The starting design was a 115-residue nanobody that had no settled way of sitting on its target, the bacterial large ribosomal subunit protein bL21. Every structure here was modelled, and every verdict on binding is a prediction drawn from those models, not a measurement.

Target sequence: MIFKGTIMLAVFENGSKQYKVSVGDLIKIDQIDSPEGSKISFDKILMAFDDKNTELNSTKLSKMKVTGTIKRHGKHKKISVIKFKRRKHYMRSHGHKQSFTEIKIESIK

Starting nanobody: QLQLVESGGGLVQAGGSMRLSCAASRNIAYYSVGWHRQAPGKQRELVAKIEGGIWIWADSVKGRFTISRDNTKNTVYLQMNSLKVEDTAVYYCAARLGLYGRRYWGQGTQVTVSS

A model of the two together, with the target as the first chain:
């Protein structure tokens, strides 16, 4: 299928979070159990805009996908500043790392 | 317990098509479902899966393989087109509830692509 216009921006939903993306973006999402180099496609598109800044209607959105490549997995670095002395409960924060999957956005169509 | 039974494997010439099916013994609507494969001397690798509105596939099968599922029949499919000799492997159906749930595997079905 040949598009007349280019999609410049899309917002998709994954895991109760929304992601605003353009082609070429690197984004971090909640970790996915899939190897680096895998291709990924998101089909829940909430809104999108073409190159004339016109919002696409729901019929076009339902046919769209945001596609990319899984680049790496990691954990967010956390710098812990412990205000309390060595009370037992705050030692549990040493594992406060959210796992993520980094994705290069390759197409929005 | 969830049981997965694959069918549809066999011998096919390069360039050909084949469709694998995976019947689940229970409702799998909320499971991550997918296909993996293992060629001789290689590690088992993900081929394609569906997880919560996300579609994932290996780069090596991009544009050639399509995963789908029919929740009313508790069945997962892998449509394989433009088959290459390199696609020769045992193909396994897999299903998992959540990121950390137990992963269930089928027995596997052999796909052999001849030149």
């Amino acid at each position: 299928m040949i598009f007349k216009g280019t999609i410049m921006l899309a917002v998709f939903e994954n895991g109760s979070k929304q992601y605003k993306v353009s082609v070429g973006d690197l984004i971090k999402i909640d970790q996915i159990d899939s190897p680096e180099g895998s291709k990924i496609s998101f089909d829940k598109i909430l809104m999108a805009f073409d190159d004339k800044n016109t919002e696409l209607n729901s019929t076009k959105l339902s046919k769209m996908k945001v596609t990319g490549t899984i680049k790496r997995h990691g954990k967010h670095k956390k710098i812990s500043v412990i205000k309390f002395k060595r009370r037992k409960h705050y030692m549990r924060s040493h594992g406060h790392k959210q796992s993520f999957t980094e994705i290069k956005i390759e197409s929005i169509k | 317990q969830l049981q997965l039974v694959e069918s549809g494997g066999g011998l096919v010439q390069a360039g050909g098509s084949m469709r694998l099916s995976c019947a689940a013994s229970r409702n799998i609507a909320y499971y991550s479902v997918g296909w993996h494969r293992q060629a001789p001397g290689k590690q088992r690798e993900l081929v394609a899966k569906i997880e919560g509105g996300i579609w994932i596939w290996a780069d090596s099968v991009k544009g050639r393989f399509t995963i789908s599922r029919d929740n009313t029949k508790n069945t997962v499919y892998l449509q394989m087109n433009s088959l290459k000799v390199e696609d020769t492997a045992v193909y396994y159906c897999a299903a998992r509830l959540g990121l950390y749930g137990r992963r269930y595997w089928g027995q596997g079905t052999q796909v052999t692509v001849s030149s």

Residues are numbered sequentially along each chain, not by an antibody scheme. Every swap was made in the nanobody, and each mutant was built from and compared with the best design so far, the incumbent.

## Mutant 1: Ile54 to Gln

Swapping Ile54 to Gln in CDR2 impaired predicted binding. A branched hydrocarbon side chain became a polar amide, but neither version had a reliable placement on the target, so no contact could be blamed.

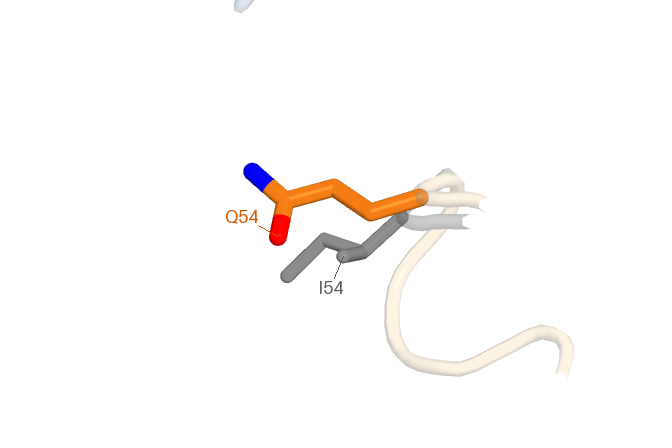
Ile54 to Gln, with the old binder laid onto the new pose, the old side chain gray and the new one orange; target residues, blue in these close-ups, are too distant to appear. In every panel, a dashed line is a polar contact in that particular model; a bond that most other predictions lack is treated as absent in the text.

## Mutant 2: Trp57 to Tyr

With Trp57 to Tyr, also in CDR2, modelled binding deteriorated against the incumbent. The side chain stayed aromatic but shrank. The pose remained uncertain, leaving the cause open.

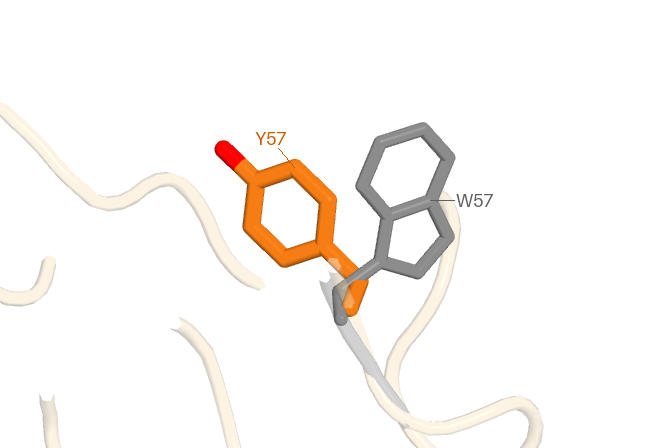
Trp57 to Tyr, with the old binder overlaid on the new pose and no target residue near enough to draw.

## Mutant 3: Ile56 to Trp, Trp57 to Asp

The CDR2 pair Ile56 to Trp and Trp57 to Asp was predicted to lower affinity. It moved the large ring back one position and added a negative charge. There were no trustworthy contacts to interpret, and the two effects could not be separated.

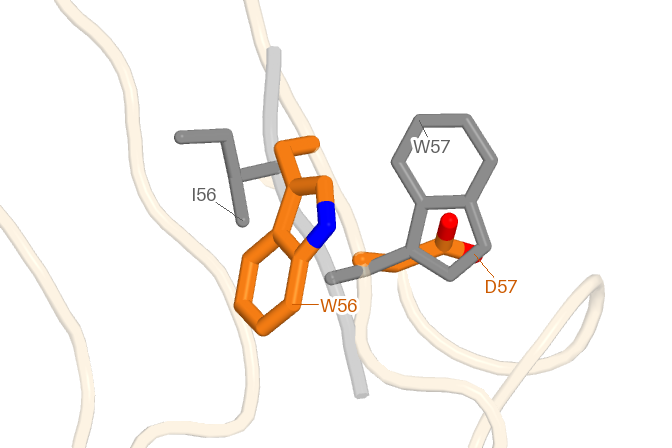
Ile56 to Trp and Trp57 to Asp, with the old binder overlaid on the new pose and no target residue in range.

## Mutant 4: Leu99 to Lys

Changing Leu99 to Lys in CDR3 gave a nanobody expected to bind worse. A flexible, positively charged side chain replaced a hydrophobic one, and the binder still found no definite seat.

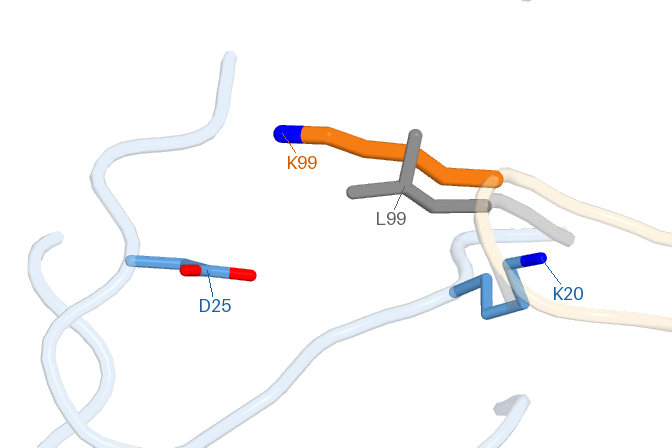
Leu99 to Lys near target Lys20 and Asp25, with the old binder overlaid on the new pose.

## Mutant 5: Ile54 to Leu

Computed binding was impaired by Ile54 to Leu. The two side chains are isomers that branch at different points, and without a dependable pose it was unclear why that mattered.

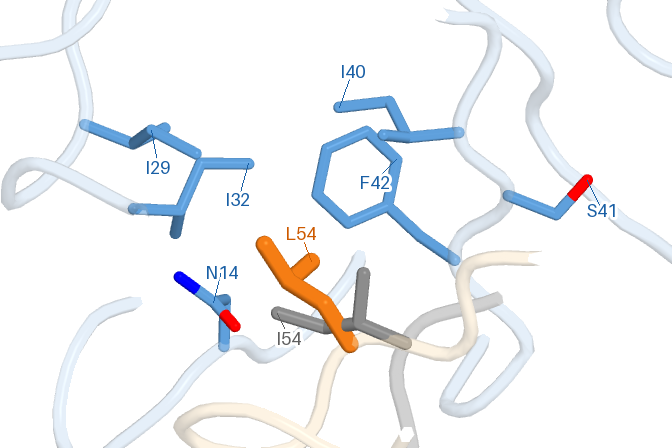
Ile54 to Leu, shown with target Asn14, Ile29, Ile32, Ile40, Ser41 and Phe42.

## Mutant 6: Trp57 to Phe

With Trp57 to Phe, predicted binding fell below the incumbent's. Like tyrosine, this smaller aromatic failed to stand in for tryptophan, though the placement was again too doubtful to say why. The starting design stayed on.

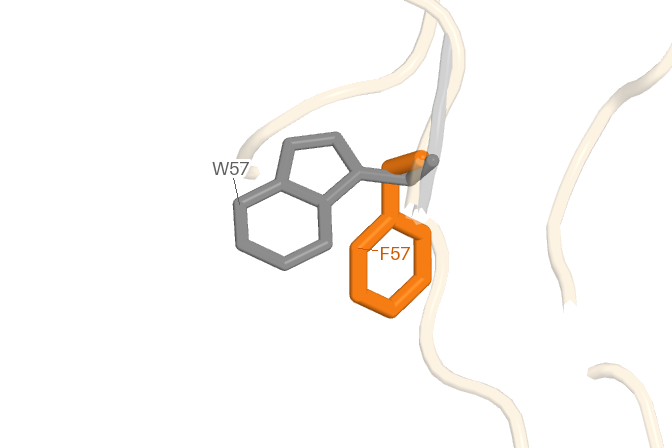
Trp57 to Phe, with the old binder overlaid on the new pose and no target residue close enough to show.

## Mutant 7: Tyr30 to Asp

Tyr30 to Asp, in CDR1, was predicted to enhance affinity, and the mutant became the incumbent. The nanobody now took up a defined pose, yet Asp30 made no consistent contact with the target. Trading an aromatic ring for a small acid may have acted through loop shape or overall charge; the contacts did not explain it.

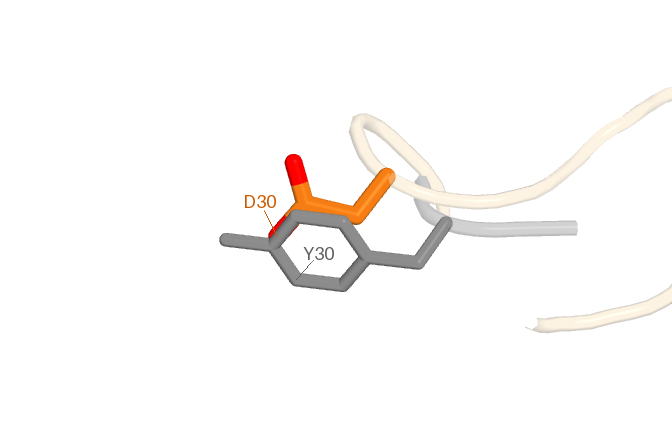
Tyr30 to Asp, with no target residue near enough to draw.

## Mutant 8: Gly53 to His

Swapping Gly53 to His in CDR2 gave a design expected to bind far better. Glycine had offered only a backbone hydrogen bond to the backbone of target Asp43. Histidine kept it, added a second hydrogen bond to Asp43, and rested against both Asp43 and Lys44 in that target loop.

Its ring combines hydrogen-bonding nitrogens with a flat packing surface, which probably suited this charged patch. His53 was carried forward.

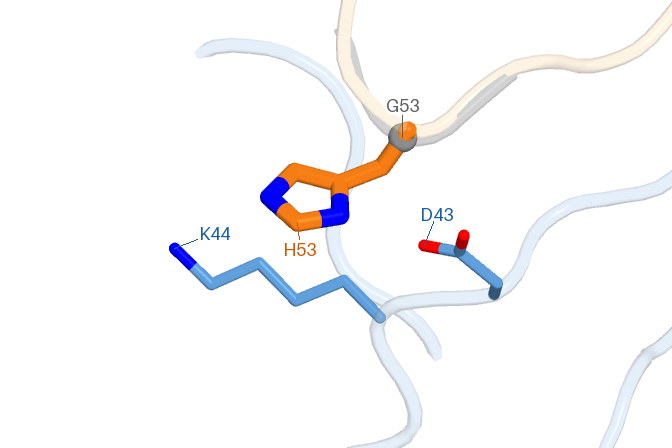
Gly53 to His beside target Asp43 and Lys44.

## Mutant 9: Glu51 to Met

Predicted binding was roughly preserved under Glu51 to Met in CDR2. Glutamate had only grazed target Ile32, whereas methionine settled against it. A hydrophobic partner for isoleucine made chemical sense, but the closer contact brought no clear benefit, and the incumbent kept Glu51.

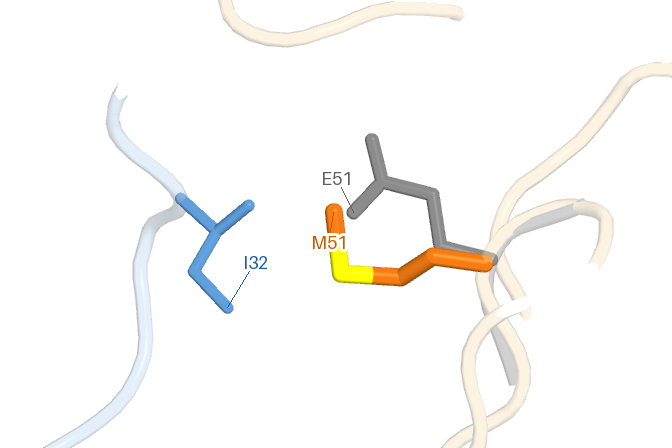
Glu51 to Met beside target Ile32.

## Mutant 10: His53 to Tyr, Ile56 to His

With His53 to Tyr and Ile56 to His, modelled binding deteriorated sharply. In the incumbent, His53 engaged target Asp43 and Lys44, while Ile56 lay against target Ser34 and Ile40. The mutant lost its defined pose altogether. A larger ring at 53 or a polar one beside the target's isoleucine could have been responsible, but neither swap was tested alone.

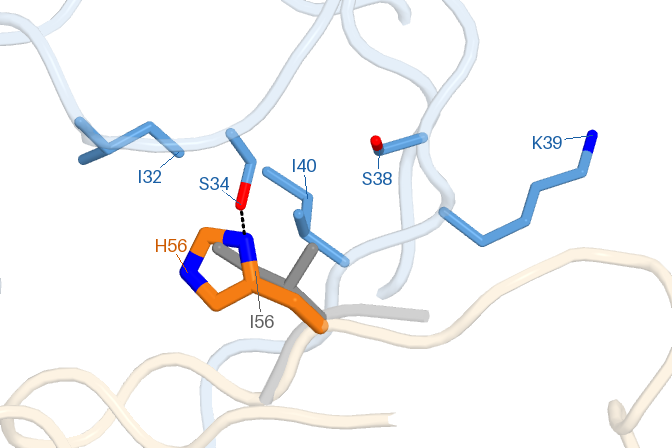
The Ile56 to His swap, shown with target Ile32, Ser34, Ser38, Lys39 and Ile40.

## Mutant 11: Trp55 to Tyr, Trp57 to Tyr

The CDR2 combination of Trp55 to Tyr and Trp57 to Tyr was predicted to lower affinity greatly. Both positions kept their backbone hydrogen bonds to a target strand, 55 with Ser41 and 57 with Lys39.

The losses were in the other contacts. Position 55 still touched target Asp43 but gave up its hydrogen bond there and its packing against Ser41. Position 57 lost its packing across target Lys39, Ile40, Ser41 and Thr67. Backbone pairing alone was apparently not enough.

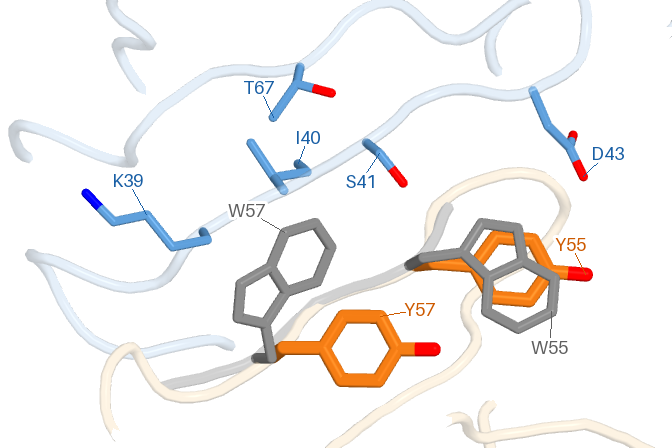
Trp55 to Tyr and Trp57 to Tyr, with target Lys39, Ile40, Ser41, Asp43 and Thr67.

## Mutant 12: Leu99 to Asn

Changing Leu99 to Asn left a nanobody expected to bind about as well as the incumbent. Leucine had leaned on target Asp33, while asparagine found no lasting partner. Binder Asp59 also stopped packing against target Lys39. Neither contact seemed to carry much weight, and with nothing gained, Leu99 stayed.

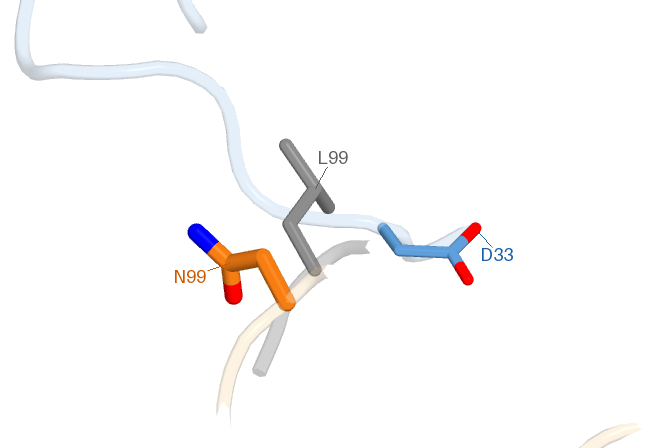
Leu99 to Asn, shown with target Asp33.

## Mutant 13: Ile54 to Leu, Leu99 to His

Computed binding was impaired by Ile54 to Leu together with Leu99 to His. Ile54 had touched target Asn14 and the hydrophobic cluster of Ile32, Ile40 and Phe42; leucine reached only the cluster. At 99, packing against target Asp33 gave way to a faint brush with Gln31. This mutant alone could not apportion the loss.

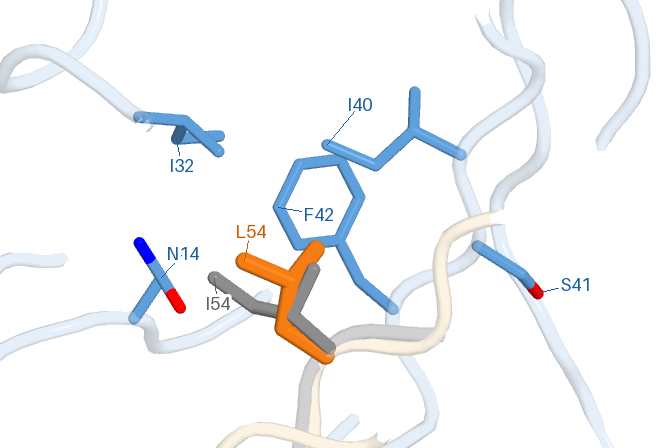
The Ile54 to Leu half of the pair, with target Asn14, Ile32, Ile40, Ser41 and Phe42.

## Mutant 14: Ile54 to Leu

With Ile54 to Leu alone, predicted binding again fell short of the incumbent's, so a loss did not require His99. Leucine once more kept target Ile32, Ile40 and Phe42 and missed Asn14. Since it is about as large and as hydrophobic as isoleucine, the likely problem was how its branched tip fitted the cluster.

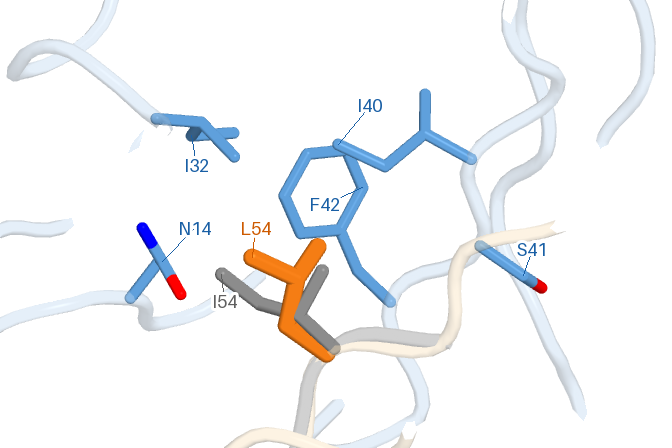
Ile54 to Leu on its own, with target Asn14, Ile32, Ile40, Ser41 and Phe42.

## Mutant 15: Ile54 to Met, Trp55 to Tyr

Ile54 to Met with Trp55 to Tyr was predicted to enhance affinity, and both swaps entered the incumbent. Met54 sat against target Ile32, Ile40 and Phe42 without reaching Asn14, so that contact was evidently dispensable. Tyr55 kept the backbone hydrogen bond to target Ser41 but lost tryptophan's packing against Ser41 and Asp43 and its hydrogen bond to Asp43. Elsewhere, binder Leu99 picked up target Gln31.

These contacts did not readily explain a gain. Unbranched, flexible methionine may have fitted the cluster more comfortably than either branched residue, but neither swap could be credited separately.

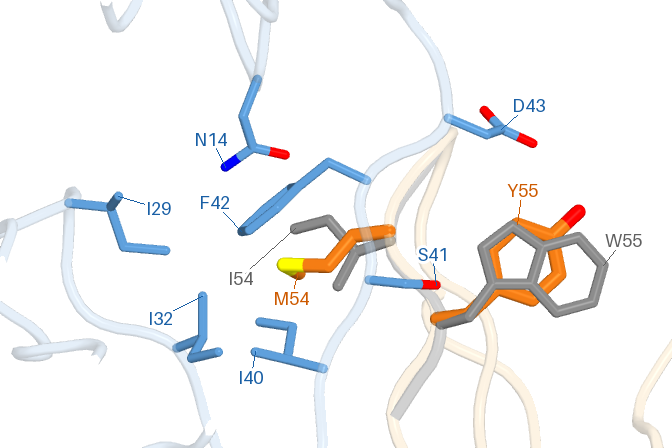
Ile54 to Met and Trp55 to Tyr, with target residues including Asn14, Ile32, Ile40, Ser41, Phe42 and Asp43.

## Mutant 16: His53 to Leu, Trp57 to Leu

Swapping His53 to Leu and Trp57 to Leu gave a design expected to bind far worse. His53 had held target Asp43 and Lys44, and Trp57 had covered target Lys39, Ile40, Ser41 and Thr67. With both replaced, the nanobody could no longer be placed reliably. Leucine has neither a hydrogen-bonding side chain nor a broad flat face, and either lack could have mattered.

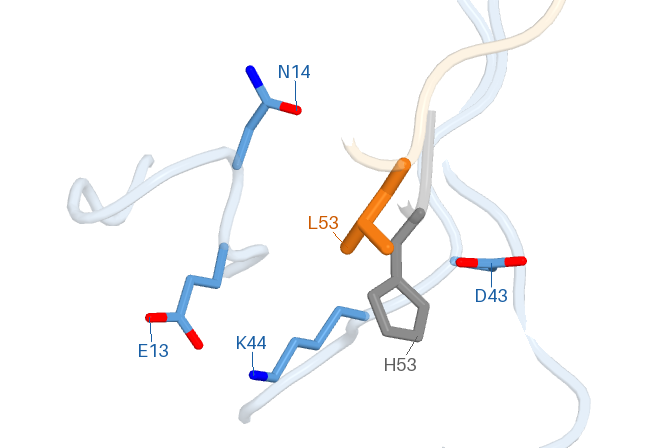
The His53 to Leu swap, shown with target Glu13, Asn14, Asp43 and Lys44.

## Mutant 17: Trp57 to Tyr

Modelled binding was severely impaired by Trp57 to Tyr alone. Tyrosine kept the backbone hydrogen bond to target Lys39 but lost all the packing against Lys39, Ile40, Ser41 and Thr67. Binder Leu99 also let go of target Gln31.

Binder Met54 gained target Asn14, and binder Lys62 no longer sat near the like charge of target Lys39, but these changes did not compensate. Tryptophan's double ring probably spanned a surface that a single ring could not, which may also explain much of the loss in mutant 11.

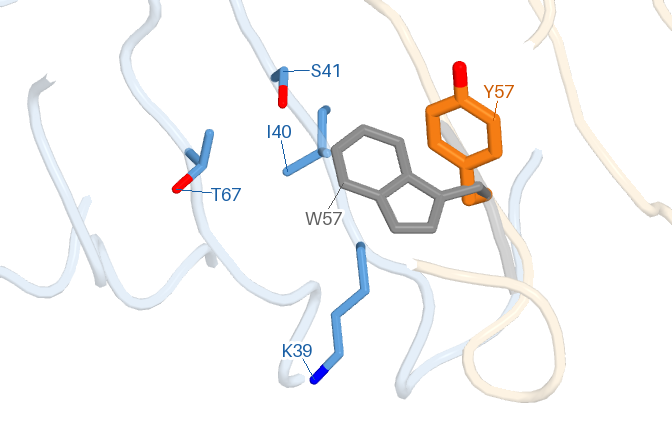
Trp57 to Tyr, with target Lys39, Ile40, Ser41 and Thr67.

## Mutant 18: Met54 to Ser, Tyr55 to Gln

With Met54 to Ser and Tyr55 to Gln, predicted binding deteriorated against the incumbent. Serine still touched target Ile40 and Phe42 but fell short of Ile32, while Gln55 kept the backbone bond to target Ser41. Binder Lys49 lost its hydrogen bond to target Ser34, and His53 its packing against target Asp43. A small polar residue plausibly left the hydrophobic cluster underfilled, though Gln55 may have contributed.

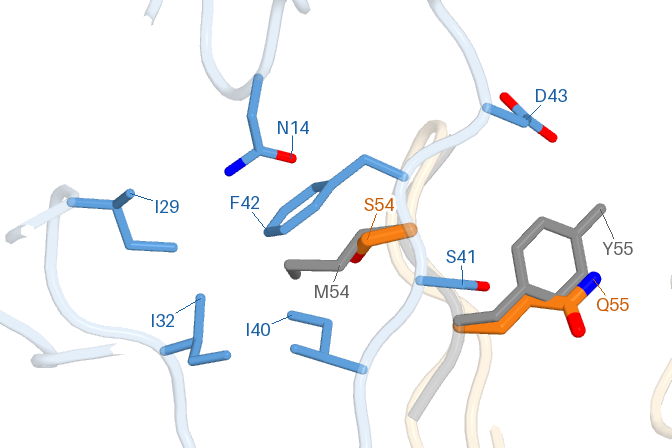
Met54 to Ser and Tyr55 to Gln, with target residues including Ile32, Ile40, Ser41, Phe42 and Asp43.

## The final design and what the target wants

The best design overall was mutant 15, carrying Tyr30 to Asp, Gly53 to His, Ile54 to Met and Trp55 to Tyr. It had a confidently modelled interface and was predicted to bind far better than the start.

Final nanobody: QLQLVESGGGLVQAGGSMRLSCAASRNIADYSVGWHRQAPGKQRELVAKIEGHMYIWADSVKGRFTISRDNTKNTVYLQMNSLKVEDTAVYYCAARLGLYGRRYWGQGTQVTVSS

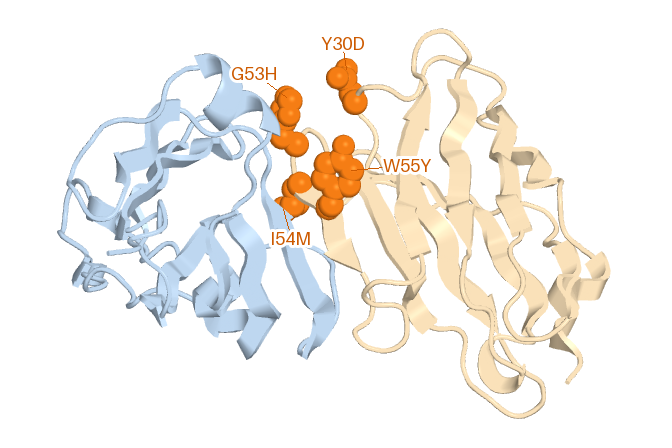
The whole final complex, with the target pale blue, the binder pale orange and the side chains that differ from the start as orange spheres.

The predictions favored a binder whose CDR2 ran along the target from Lys39 to Asp43, with binder positions 53, 55 and 57 pairing backbone to backbone with target Asp43, Ser41 and Lys39. On that frame, they favored histidine at 53 to hydrogen-bond with target Asp43, and tryptophan at 57 to cover the strand and reach target Thr67. Position 54 did best with a hydrophobic side chain fitting target Ile32, Ile40 and Phe42, namely methionine in company with Tyr55. Ile56 added packing against target Ser34 and Ile40, and Asp30 was favored without any steady contact.

Charged residues surrounded this core, although their roles were not tested by swaps. Binder Arg96 and Arg103 formed salt bridges with target Asp33, Lys49 hydrogen-bonded to target Asp33 and Ser34, and Asp59 paired with target Lys39. There was some latitude at binder positions 51 and 99, where methionine and asparagine, respectively, changed little.

The predictions argued against leucine or glutamine at 54, and against the paired swaps that put serine there or replaced His53 or Ile56. Most consistently, they argued against shrinking Trp57, since every mutant that did so was expected to bind worse.